# Heavy- and light-chain changes at the Tyr67 site of a tail fiber assembly protein

## The site and the starting design

Tyr67 was the most distinctive residue of the site. This target aromatic lay in a loop and took packing from three heavy-chain residues of the starting design: Phe54, Leu102 and Leu108. Around it the target offered a greasy stretch (Val23, Ile24, Leu26, Trp34, Tyr35), a second patch at Met65 and Leu66, and scattered acids, among them Asp53, Asp70 and Asp84.

The target was a tail fiber assembly protein from Enterobacteriaceae, possibly a single domain of it. The binder was an antibody Fv, with one heavy and one light variable domain. Structures and binding effects alike were computed with a structure prediction model, not measured.

Target: MDNKMLTLKNLTRYTPETYISGVIYLRDDEGNDWYESQKLFREDTWKIVYGDDGIICSCAKDVSMLYPVDMSVTEVEALPAGFDADLTWRFDGTSIVKIPQQSV

Starting binder, heavy then light: VH: QVQLQESGPGLVKPSETLSVTCTVSGGSIFFGSYIWGWIRQPPGKGLEWIGSIFHIRRTYYNPSLKSRVTISVDTSKNQFSLKLSSVTAADTAVYYCARGTLNEGGFLYFGGQPPFEHWGQGTLVTVSS VL: DIQMTQSPSTLSASVGDSVTITCRASQSIDSFLAWYQQKPGKAPKLLIYKASTLQSGVPSRFSGSGSGTEFTLTISSLQPDDFATYYCQQFEDSPTTFGQGTKLEIK

This is the structural model for those sequences.
Amino acid sequence: MDNKMLTLKNLTRYTPETYISGVIYLRDDEGNDWYESQKLFREDTWKIVYGDDGIICSCAKDVSMLYPVDMSVTEVEALPAGFDADLTWRFDGTSIVKIPQQSV
Amino acid sequence: QVQLQESGPGLVKPSETLSVTCTVSGGSIFFGSYIWGWIRQPPGKGLEWIGSIFHIRRTYYNPSLKSRVTISVDTSKNQFSLKLSSVTAADTAVYYCARGTLNEGGFLYFGGQPPFEHWGQGTLVTVSS
Amino acid sequence: DIQMTQSPSTLSASVGDSVTITCRASQSIDSFLAWYQQKPGKAPKLLIYKASTLQSGVPSRFSGSGSGTEFTLTISSLQPDDFATYYCQQFEDSPTTFGQGTKLEIK
């Protein structure tokens, strides 16, 4: 159980039977609720938010700070050297990688 | 303490592109659950929401302006900018940048367009020949 | 678009008075209404959000109420600092929209 990192894929809006008016509820592809799933993330990891193209647009150590509407969340132990919020990094399903530059 | 400050040319000719930049200090526009908005106010009149951006790439625009407006982010300078093309005298206004919180106590708000709790001082942009 | 209509447009009052400003939405916005105060030459300042929740640092003489389509801002025991223009904003649906404003003037 050492390096299995939690992922919530494709968090989309839904309406549960019991809800707080005005609060957005999300569930992933497996039906896991966003709020209930937050406790499953480790405190010492980075949580990255990315779209279906894998491009990372947000991150935090406190998962409750995220707004992952229509996106996926994965935890990773570290951010790569040179990581920046410039839309040039993507999650490939295992690692954070730099987006290849356009070739000729 | 987060602070926002608008900058840009105070005078724009008709048919040209209005451009205003908001510089954010005391907090990062990349991290956290904030929405960054542009609101304008013609002299002596009310407030009109122009558009907002969050996750540095997801934008929402007022449908009345959508064909002419672009909001962009430069995270290396901690700035976000408004461009409004094809301006007329009707676009003369004080332009405000502002921050809203999308997440309060871990709860996500409906619509993704919360109230704005931090505002810049505003900058007057006049459209005149 | 949800239209927000404020009343009255102008209100005259004296220090120590209590006043009420009304905001009406063209369709239900649940509780997703905010109130702002704006003084001449200054940016708007958030007073109240979610119809009745007081923003941090705002004096308790400001209060909000309402849900659905009718909302009120009440300012009890007016202070000289309270003479300003007040705006409501709905944030239930896109585009977010503001009322046209209520100017509170000293009598």

Residues are numbered sequentially along each chain, not by an antibody scheme. Each round changed the running best, meaning the best design so far.

## Round 1: heavy Asn103 to valine, Gly105 to aspartate

Predicted affinity, valine in place of Asn103 with aspartate in place of Gly105: a large improvement over the running best. Both changes, in the third heavy loop, were carried forward. The Asn103 side chain had hydrogen-bonded to the backbone of target Ser64 and Leu66; Val103 packed on Tyr67 instead. A nonpolar side chain plausibly suits that aromatic neighbor better. Position 105 had no steady contact before or after, so its share is unknown.

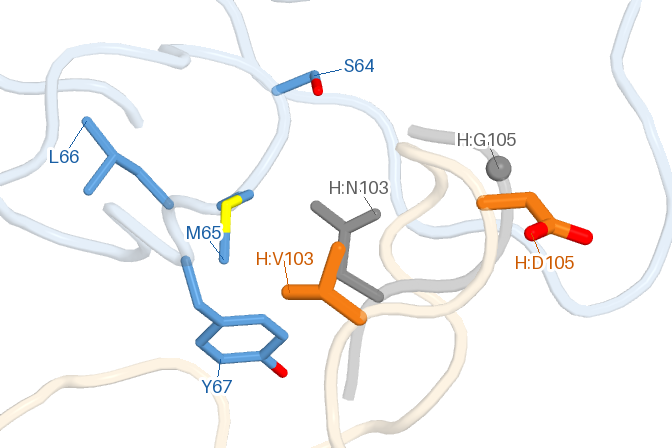
Heavy Val103 and Asp105 (orange) over the old Asn103 and Gly105 (gray), with target residues Ser64, Met65, Leu66 and Tyr67 in blue. These views use one predicted model apiece and draw its polar contacts as dashes; the text follows the consensus of the predictions, so the two can differ.

## Round 2: heavy Val103 to isoleucine, Leu108 to phenylalanine

Isoleucine in place of Val103 and phenylalanine in place of Leu108, against the target: a large predicted regression from the running best, which stayed as it was. Ile103 packed on Met65 rather than Tyr67. Phe108 kept its backbone hydrogen bonds to Ile24 and Tyr35 and touched more of the target, adding Leu66 and Pro68. Wider contact evidently did not bring stronger predicted binding; the bulk of phenylalanine may have carried a cost that the contacts do not show.

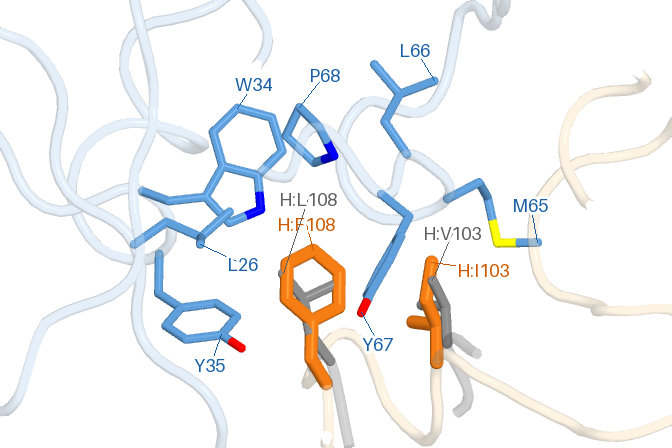
Heavy Ile103 and Phe108 in place of Val103 and Leu108, near target Tyr35, Met65, Leu66 and Tyr67.

## Round 3: heavy Phe30 to valine, Phe31 to glutamate

With valine in place of Phe30 and glutamate in place of Phe31, predicted binding improved, and the pair joined the running best. Both positions lie in the first heavy loop. Phe30 had packed on target Ala85, while Val30 made only light contact with Cys57, Asp84 and Ala85. Phe31 had brushed Cys59 and Asp84; Glu31 had no steady partner. The contacts thinned, so they do not explain the gain, and the two changes cannot be separated.

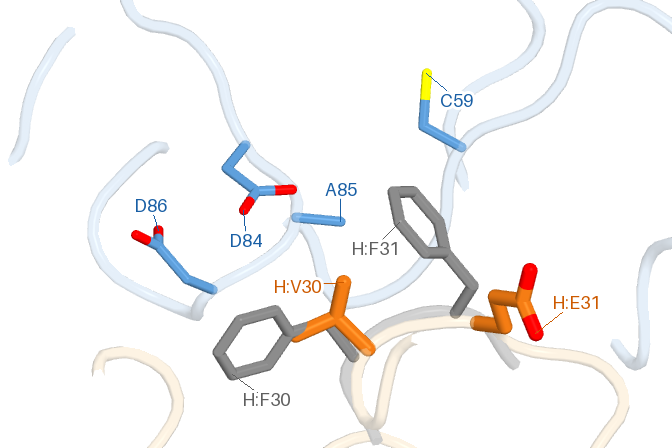
Heavy Val30 and Glu31 in place of Phe30 and Phe31, near target Cys59, Asp84, Ala85 and Asp86.

## Round 4: heavy Arg58 to glycine, Phe107 to tyrosine, Tyr109 to phenylalanine, Gly112 to alanine

Under glycine in place of Arg58, tyrosine in place of Phe107, phenylalanine in place of Tyr109 and alanine in place of Gly112, the interface was predicted to become much weaker. The running best was kept. Arg58, in the second heavy loop, had packed on target Met71, and Gly58 reached nothing. Tyr107 still packed on Val23 and Tyr35, but Phe109 lost the firm packing of Tyr109 on Val23, and position 112 lost its backbone hydrogen bond to Tyr67. Glycine has no side chain to replace arginine's reach, which may be part of the loss.

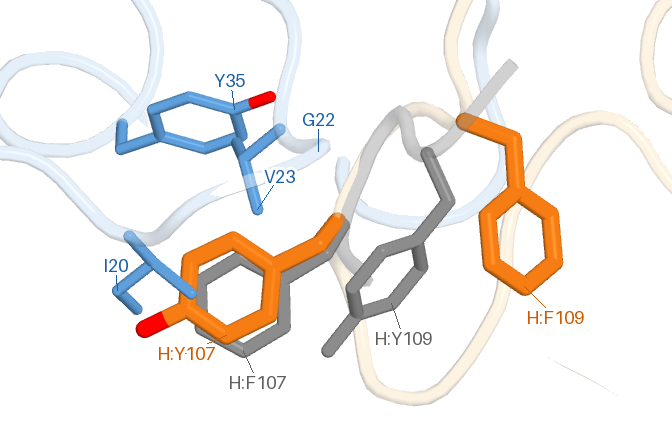
Heavy Tyr107 and Phe109 in place of Phe107 and Tyr109, near target Ile20, Gly22, Val23 and Tyr35.

## Round 5: heavy Ser33 to phenylalanine, His55 to glycine, Arg58 to leucine, Phe107 to valine

Predicted binding after phenylalanine in place of Ser33, glycine in place of His55, leucine in place of Arg58 and valine in place of Phe107 deteriorated greatly, and none of the four was kept. Phe33 packed on Met65, which Ser33 had only grazed, and Leu58 still packed on Met71. However, Gly55 lost the packing of His55 on Cys57, and Val107 held Val23 but let go of Tyr35. The smaller side chains at 55 and 107 probably left contact unfilled.

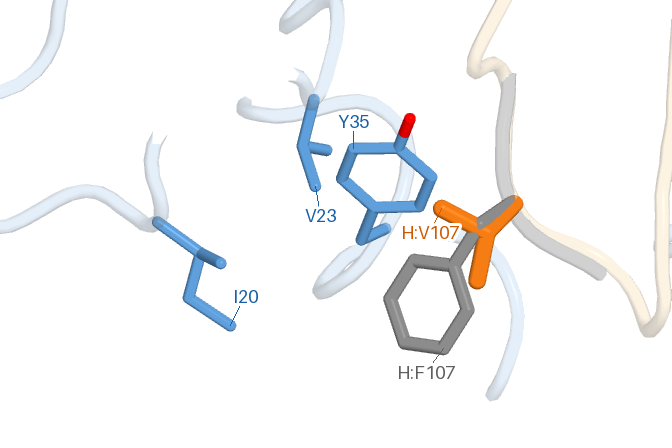
Heavy Val107 in place of Phe107, near target Ile20, Val23 and Tyr35.

## Round 6: heavy Leu108 to valine, Tyr109 to serine, Phe110 to tryptophan, Gly112 to leucine

If valine replaced Leu108, serine Tyr109, tryptophan Phe110 and leucine Gly112, binding was predicted to weaken greatly. The running best stood. Val108 kept the backbone hydrogen bonds to Ile24 and Tyr35 but no longer packed on Leu26 or Tyr35. Ser109 only skimmed Gly22 and Ile24, and the backbone bonds from 110 and 112 to Tyr67 disappeared, although Leu112 packed on that residue. Small, polar serine is a poor substitute for tyrosine beside Val23, a likely contributor.

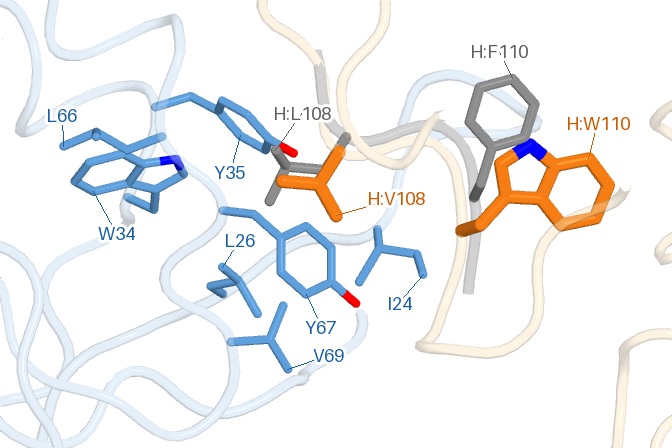
Heavy Val108 and Trp110 in place of Leu108 and Phe110, near target Ile24, Leu26, Tyr35 and Tyr67.

## Round 7: heavy Val30 to leucine, Phe54 to leucine, Arg58 to isoleucine, Leu108 to tryptophan

Predicted affinity, leucine in place of Val30 and of Phe54, isoleucine in place of Arg58 and tryptophan in place of Leu108: a large decline from the running best, which was retained. Leu54 still packed on Tyr67, but Ile58 lost Met71. Trp108 kept its backbone bonds while exchanging Leu26 and Tyr35 for Leu66. Nearby, Ile56 released Asp86 and Leu87. The large tryptophan may have disturbed the fit, though the bundle leaves this open.

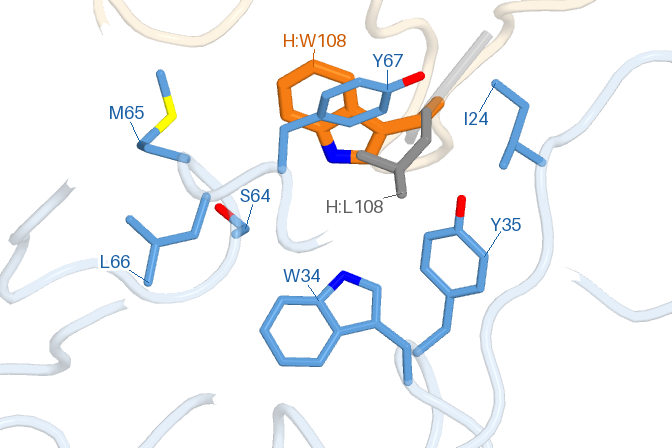
Heavy Trp108 in place of Leu108, near target Ile24, Tyr35, Leu66 and Tyr67.

## Round 8: heavy Ser33 to alanine, Leu108 to isoleucine

Alanine in place of Ser33 and isoleucine in place of Leu108, against the target: no predicted change from the running best, which was left unaltered. Ala33 grazed Met65 just as Ser33 had. Ile108 preserved the backbone bonds to Ile24 and Tyr35 and packed on Ile24 and Tyr67. Leucine and isoleucine are similar in size and greasiness, which fits the level result.

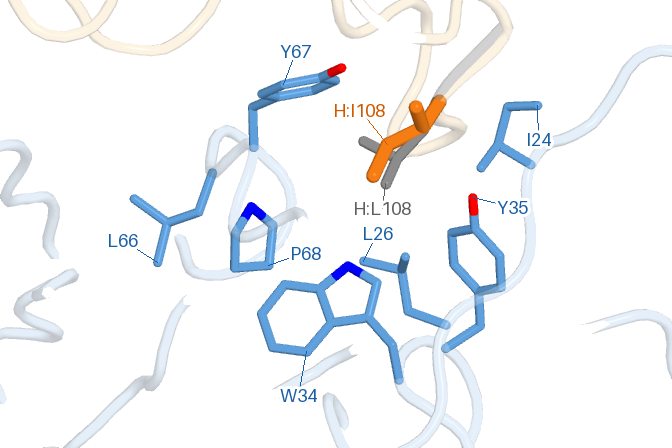
Heavy Ile108 in place of Leu108, near target Ile24, Leu26, Tyr35 and Tyr67.

## Round 9: heavy Ser33 to glycine, His55 to glutamine, Gly106 to leucine, Leu108 to tyrosine

With glycine in place of Ser33, glutamine in place of His55, leucine in place of Gly106 and tyrosine in place of Leu108, predicted binding weakened greatly, and the changes were dropped. The model could not place this variant reliably, so its new contacts cannot be read. Beforehand, Gly106 had sat lightly against Tyr35, Gln38 and Ser64; a leucine there may be too bulky, but no single change can be blamed.

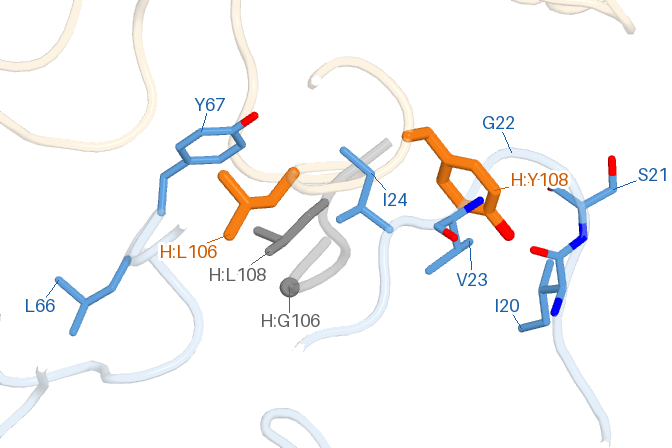
Heavy Leu106 and Tyr108 in place of Gly106 and Leu108, laid onto the earlier design's pose near target Val23, Ile24 and Tyr67.

## Round 10: heavy Ser33 to alanine, Leu102 to arginine

Under alanine in place of Ser33 and arginine in place of Leu102, the interface was predicted to become weaker, and the running best remained. Arg102 packed on Tyr67 as Leu102 had and added a hydrogen bond to it. Val103 meanwhile lost Met65. Alanine at 33 had been harmless beside Ile108, so arginine is the likelier cause; its charge may be costly to settle where leucine was at ease.

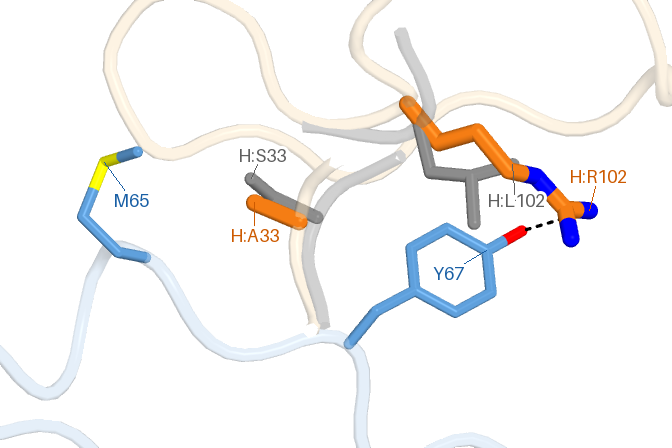
Heavy Ala33 and Arg102 in place of Ser33 and Leu102, near target Met65 and Tyr67.

## Round 11: heavy Ser33 to alanine, Arg58 to leucine

Predicted binding after alanine in place of Ser33 and leucine in place of Arg58 deteriorated, so neither was adopted. Leu58 packed on Met71, as Arg58 had, while Ala33 lost its faint touch on Met65. Since packing at 58 survived, the lost positive charge, close to target Asp70, is a possible reason.

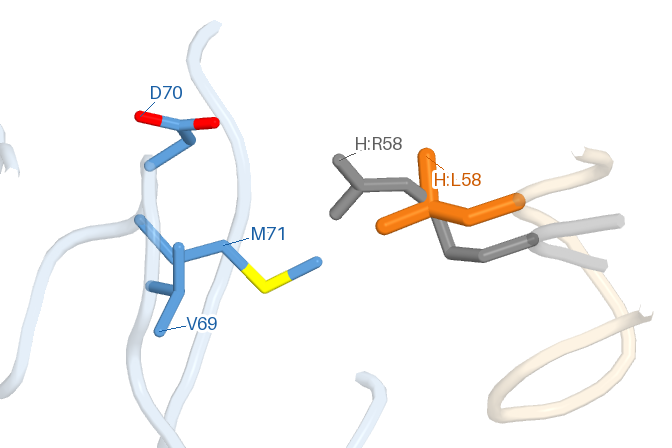
Heavy Leu58 in place of Arg58, near target Val69, Asp70 and Met71.

## Round 12: heavy Phe107 to isoleucine, Leu108 to isoleucine, Phe110 to tyrosine, light Phe32 to tryptophan

If isoleucine replaced heavy Phe107 and Leu108, tyrosine heavy Phe110 and tryptophan light Phe32, binding was predicted to improve. All four entered the running best. Ile107 kept Val23 but not Tyr35, Ile108 packed on Ile24 and Tyr67, Tyr110 retained its backbone bond to Tyr67, and light Trp32 still packed on Gly22. His55 also gained Tyr67. Isoleucine at 108 had looked neutral earlier, so the gain probably came from elsewhere in the set; the contacts do not say where.

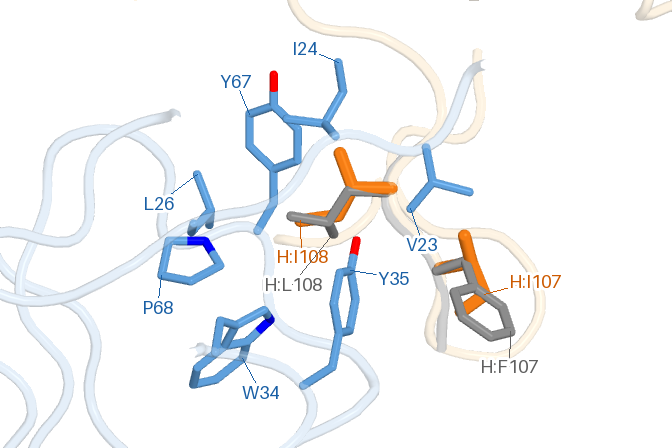
Heavy Ile107 and Ile108 in place of Phe107 and Leu108, near target Val23, Ile24, Tyr35 and Tyr67.

## Round 13: heavy Ser33 to alanine, Leu102 to arginine, on the new background

Predicted affinity, alanine in place of Ser33 with arginine in place of Leu102: a decline from the running best, which went forward unchanged. Ala33 now packed on Met65 and shared a backbone hydrogen bond with it, and Arg102 again bonded to and packed on Tyr67. Against that, heavy Arg57 lost its salt bridge with target Asp53, a loss of paired charges that may have outweighed the additions.

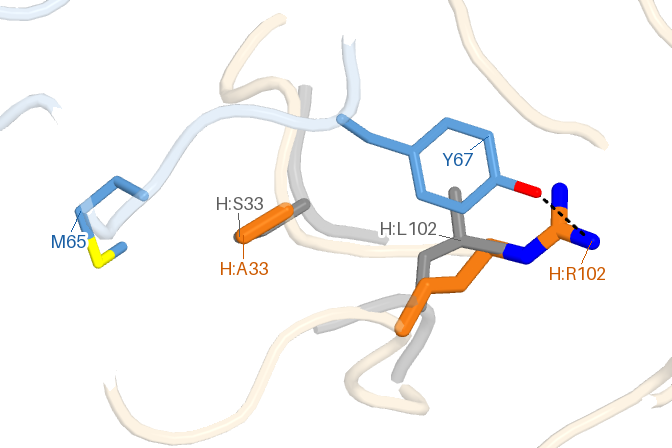
Heavy Ala33 and Arg102 in place of Ser33 and Leu102, near target Met65 and Tyr67.

## Round 14: heavy Phe54 to methionine, Arg58 to serine, Gly106 to leucine, Ile108 to valine

Methionine in place of Phe54, serine in place of Arg58, leucine in place of Gly106 and valine in place of Ile108, against the target: a large predicted regression from the running best, which was kept. Again the model gave no dependable placement, leaving the cause unresolved. What was at stake was Phe54 packing on Tyr67 and the backbone bonds of Ile108.

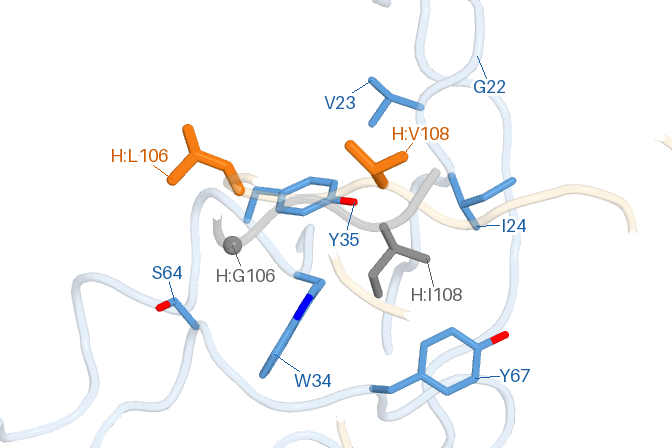
Heavy Leu106 and Val108 in place of Gly106 and Ile108, laid onto the earlier design's pose near target Ile24, Tyr35, Ser64 and Tyr67.

## Round 15: heavy Arg58 to lysine, Leu102 to arginine

With lysine in place of Arg58 and arginine in place of Leu102, predicted binding weakened greatly, and the running best held. Lys58 lost even the light contact Arg58 had with Val69, Asp70 and Met71, despite keeping the positive charge. Arg102 packed on Tyr67 without the hydrogen bond seen before. Charge alone, then, may not be enough at 58, though Arg102 clouds the reading.

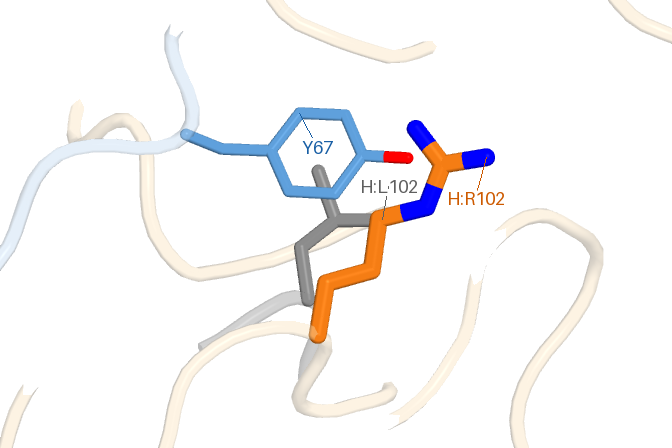
Heavy Arg102 in place of Leu102, near target Tyr67.

## Round 16: heavy His55 to valine, Ile108 to methionine, Tyr109 to arginine, Gly111 to isoleucine

Under valine in place of His55, methionine in place of Ile108, arginine in place of Tyr109 and isoleucine in place of Gly111, the interface was predicted to become much weaker, and the changes were discarded. The whole pose shifted. Val55 kept only Cys57 of His55's partners, Arg109 lost firm packing on Val23, and light Trp32 left Gly22. Ile111 gained Arg13, Ile24 and Val69, but added bulk in place of glycine may have helped displace the binder.

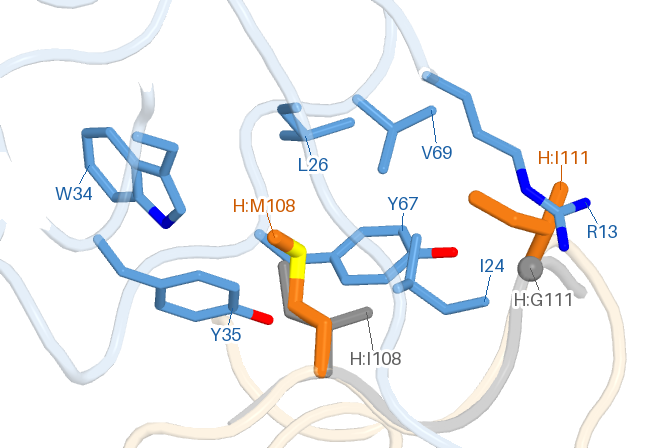
Heavy Met108 and Ile111 in place of Ile108 and Gly111, near target Arg13, Ile24, Tyr67 and Val69.

## The overall best

The best design was the one reached in round 12, predicted to bind far better than the start. It carried heavy Val30, Glu31, Val103, Asp105, Ile107, Ile108 and Tyr110, and light Trp32.

Final binder, heavy then light: VH: QVQLQESGPGLVKPSETLSVTCTVSGGSIVEGSYIWGWIRQPPGKGLEWIGSIFHIRRTYYNPSLKSRVTISVDTSKNQFSLKLSSVTAADTAVYYCARGTLVEDGIIYYGGQPPFEHWGQGTLVTVSS VL: DIQMTQSPSTLSASVGDSVTITCRASQSIDSWLAWYQQKPGKAPKLLIYKASTLQSGVPSRFSGSGSGTEFTLTISSLQPDDFATYYCQQFEDSPTTFGQGTKLEIK

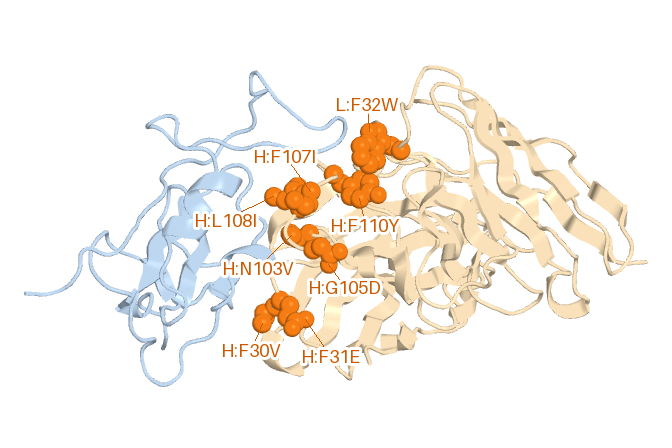
The whole final complex, with the target in pale blue, the binder in pale orange and the side chains that differ from the start as orange spheres.

## What this target wants from a binder

The predictions favor a compact, greasy surface against target Tyr67. Heavy 102 should stay leucine: arginine declined in every pairing tried. Valine served well at 103. At 108, leucine or isoleucine is favored; valine, methionine and the aromatics all appeared in losing sets, though always with other changes. The backbone bonds to Ile24 and Tyr35 survived most of those swaps, so they do not by themselves secure good binding.

In the second heavy loop, Arg58 is best left alone, since every replacement accompanied a decline, and leucine beside the mild alanine change at 33 gave the clearest case. Phe54 and His55, which pack on Tyr67 and Cys57, also had no successful substitute, while Arg57 supplies the salt bridge to Asp53.

Beside Val23, Tyr109 is worth keeping, and isoleucine is acceptable at 107. Glycines at 106, 111 and 112 are better not enlarged, though each was tested only in company. The gains involving 30, 31, 105, 110 and light 32 came in sets, so their separate worth remains open.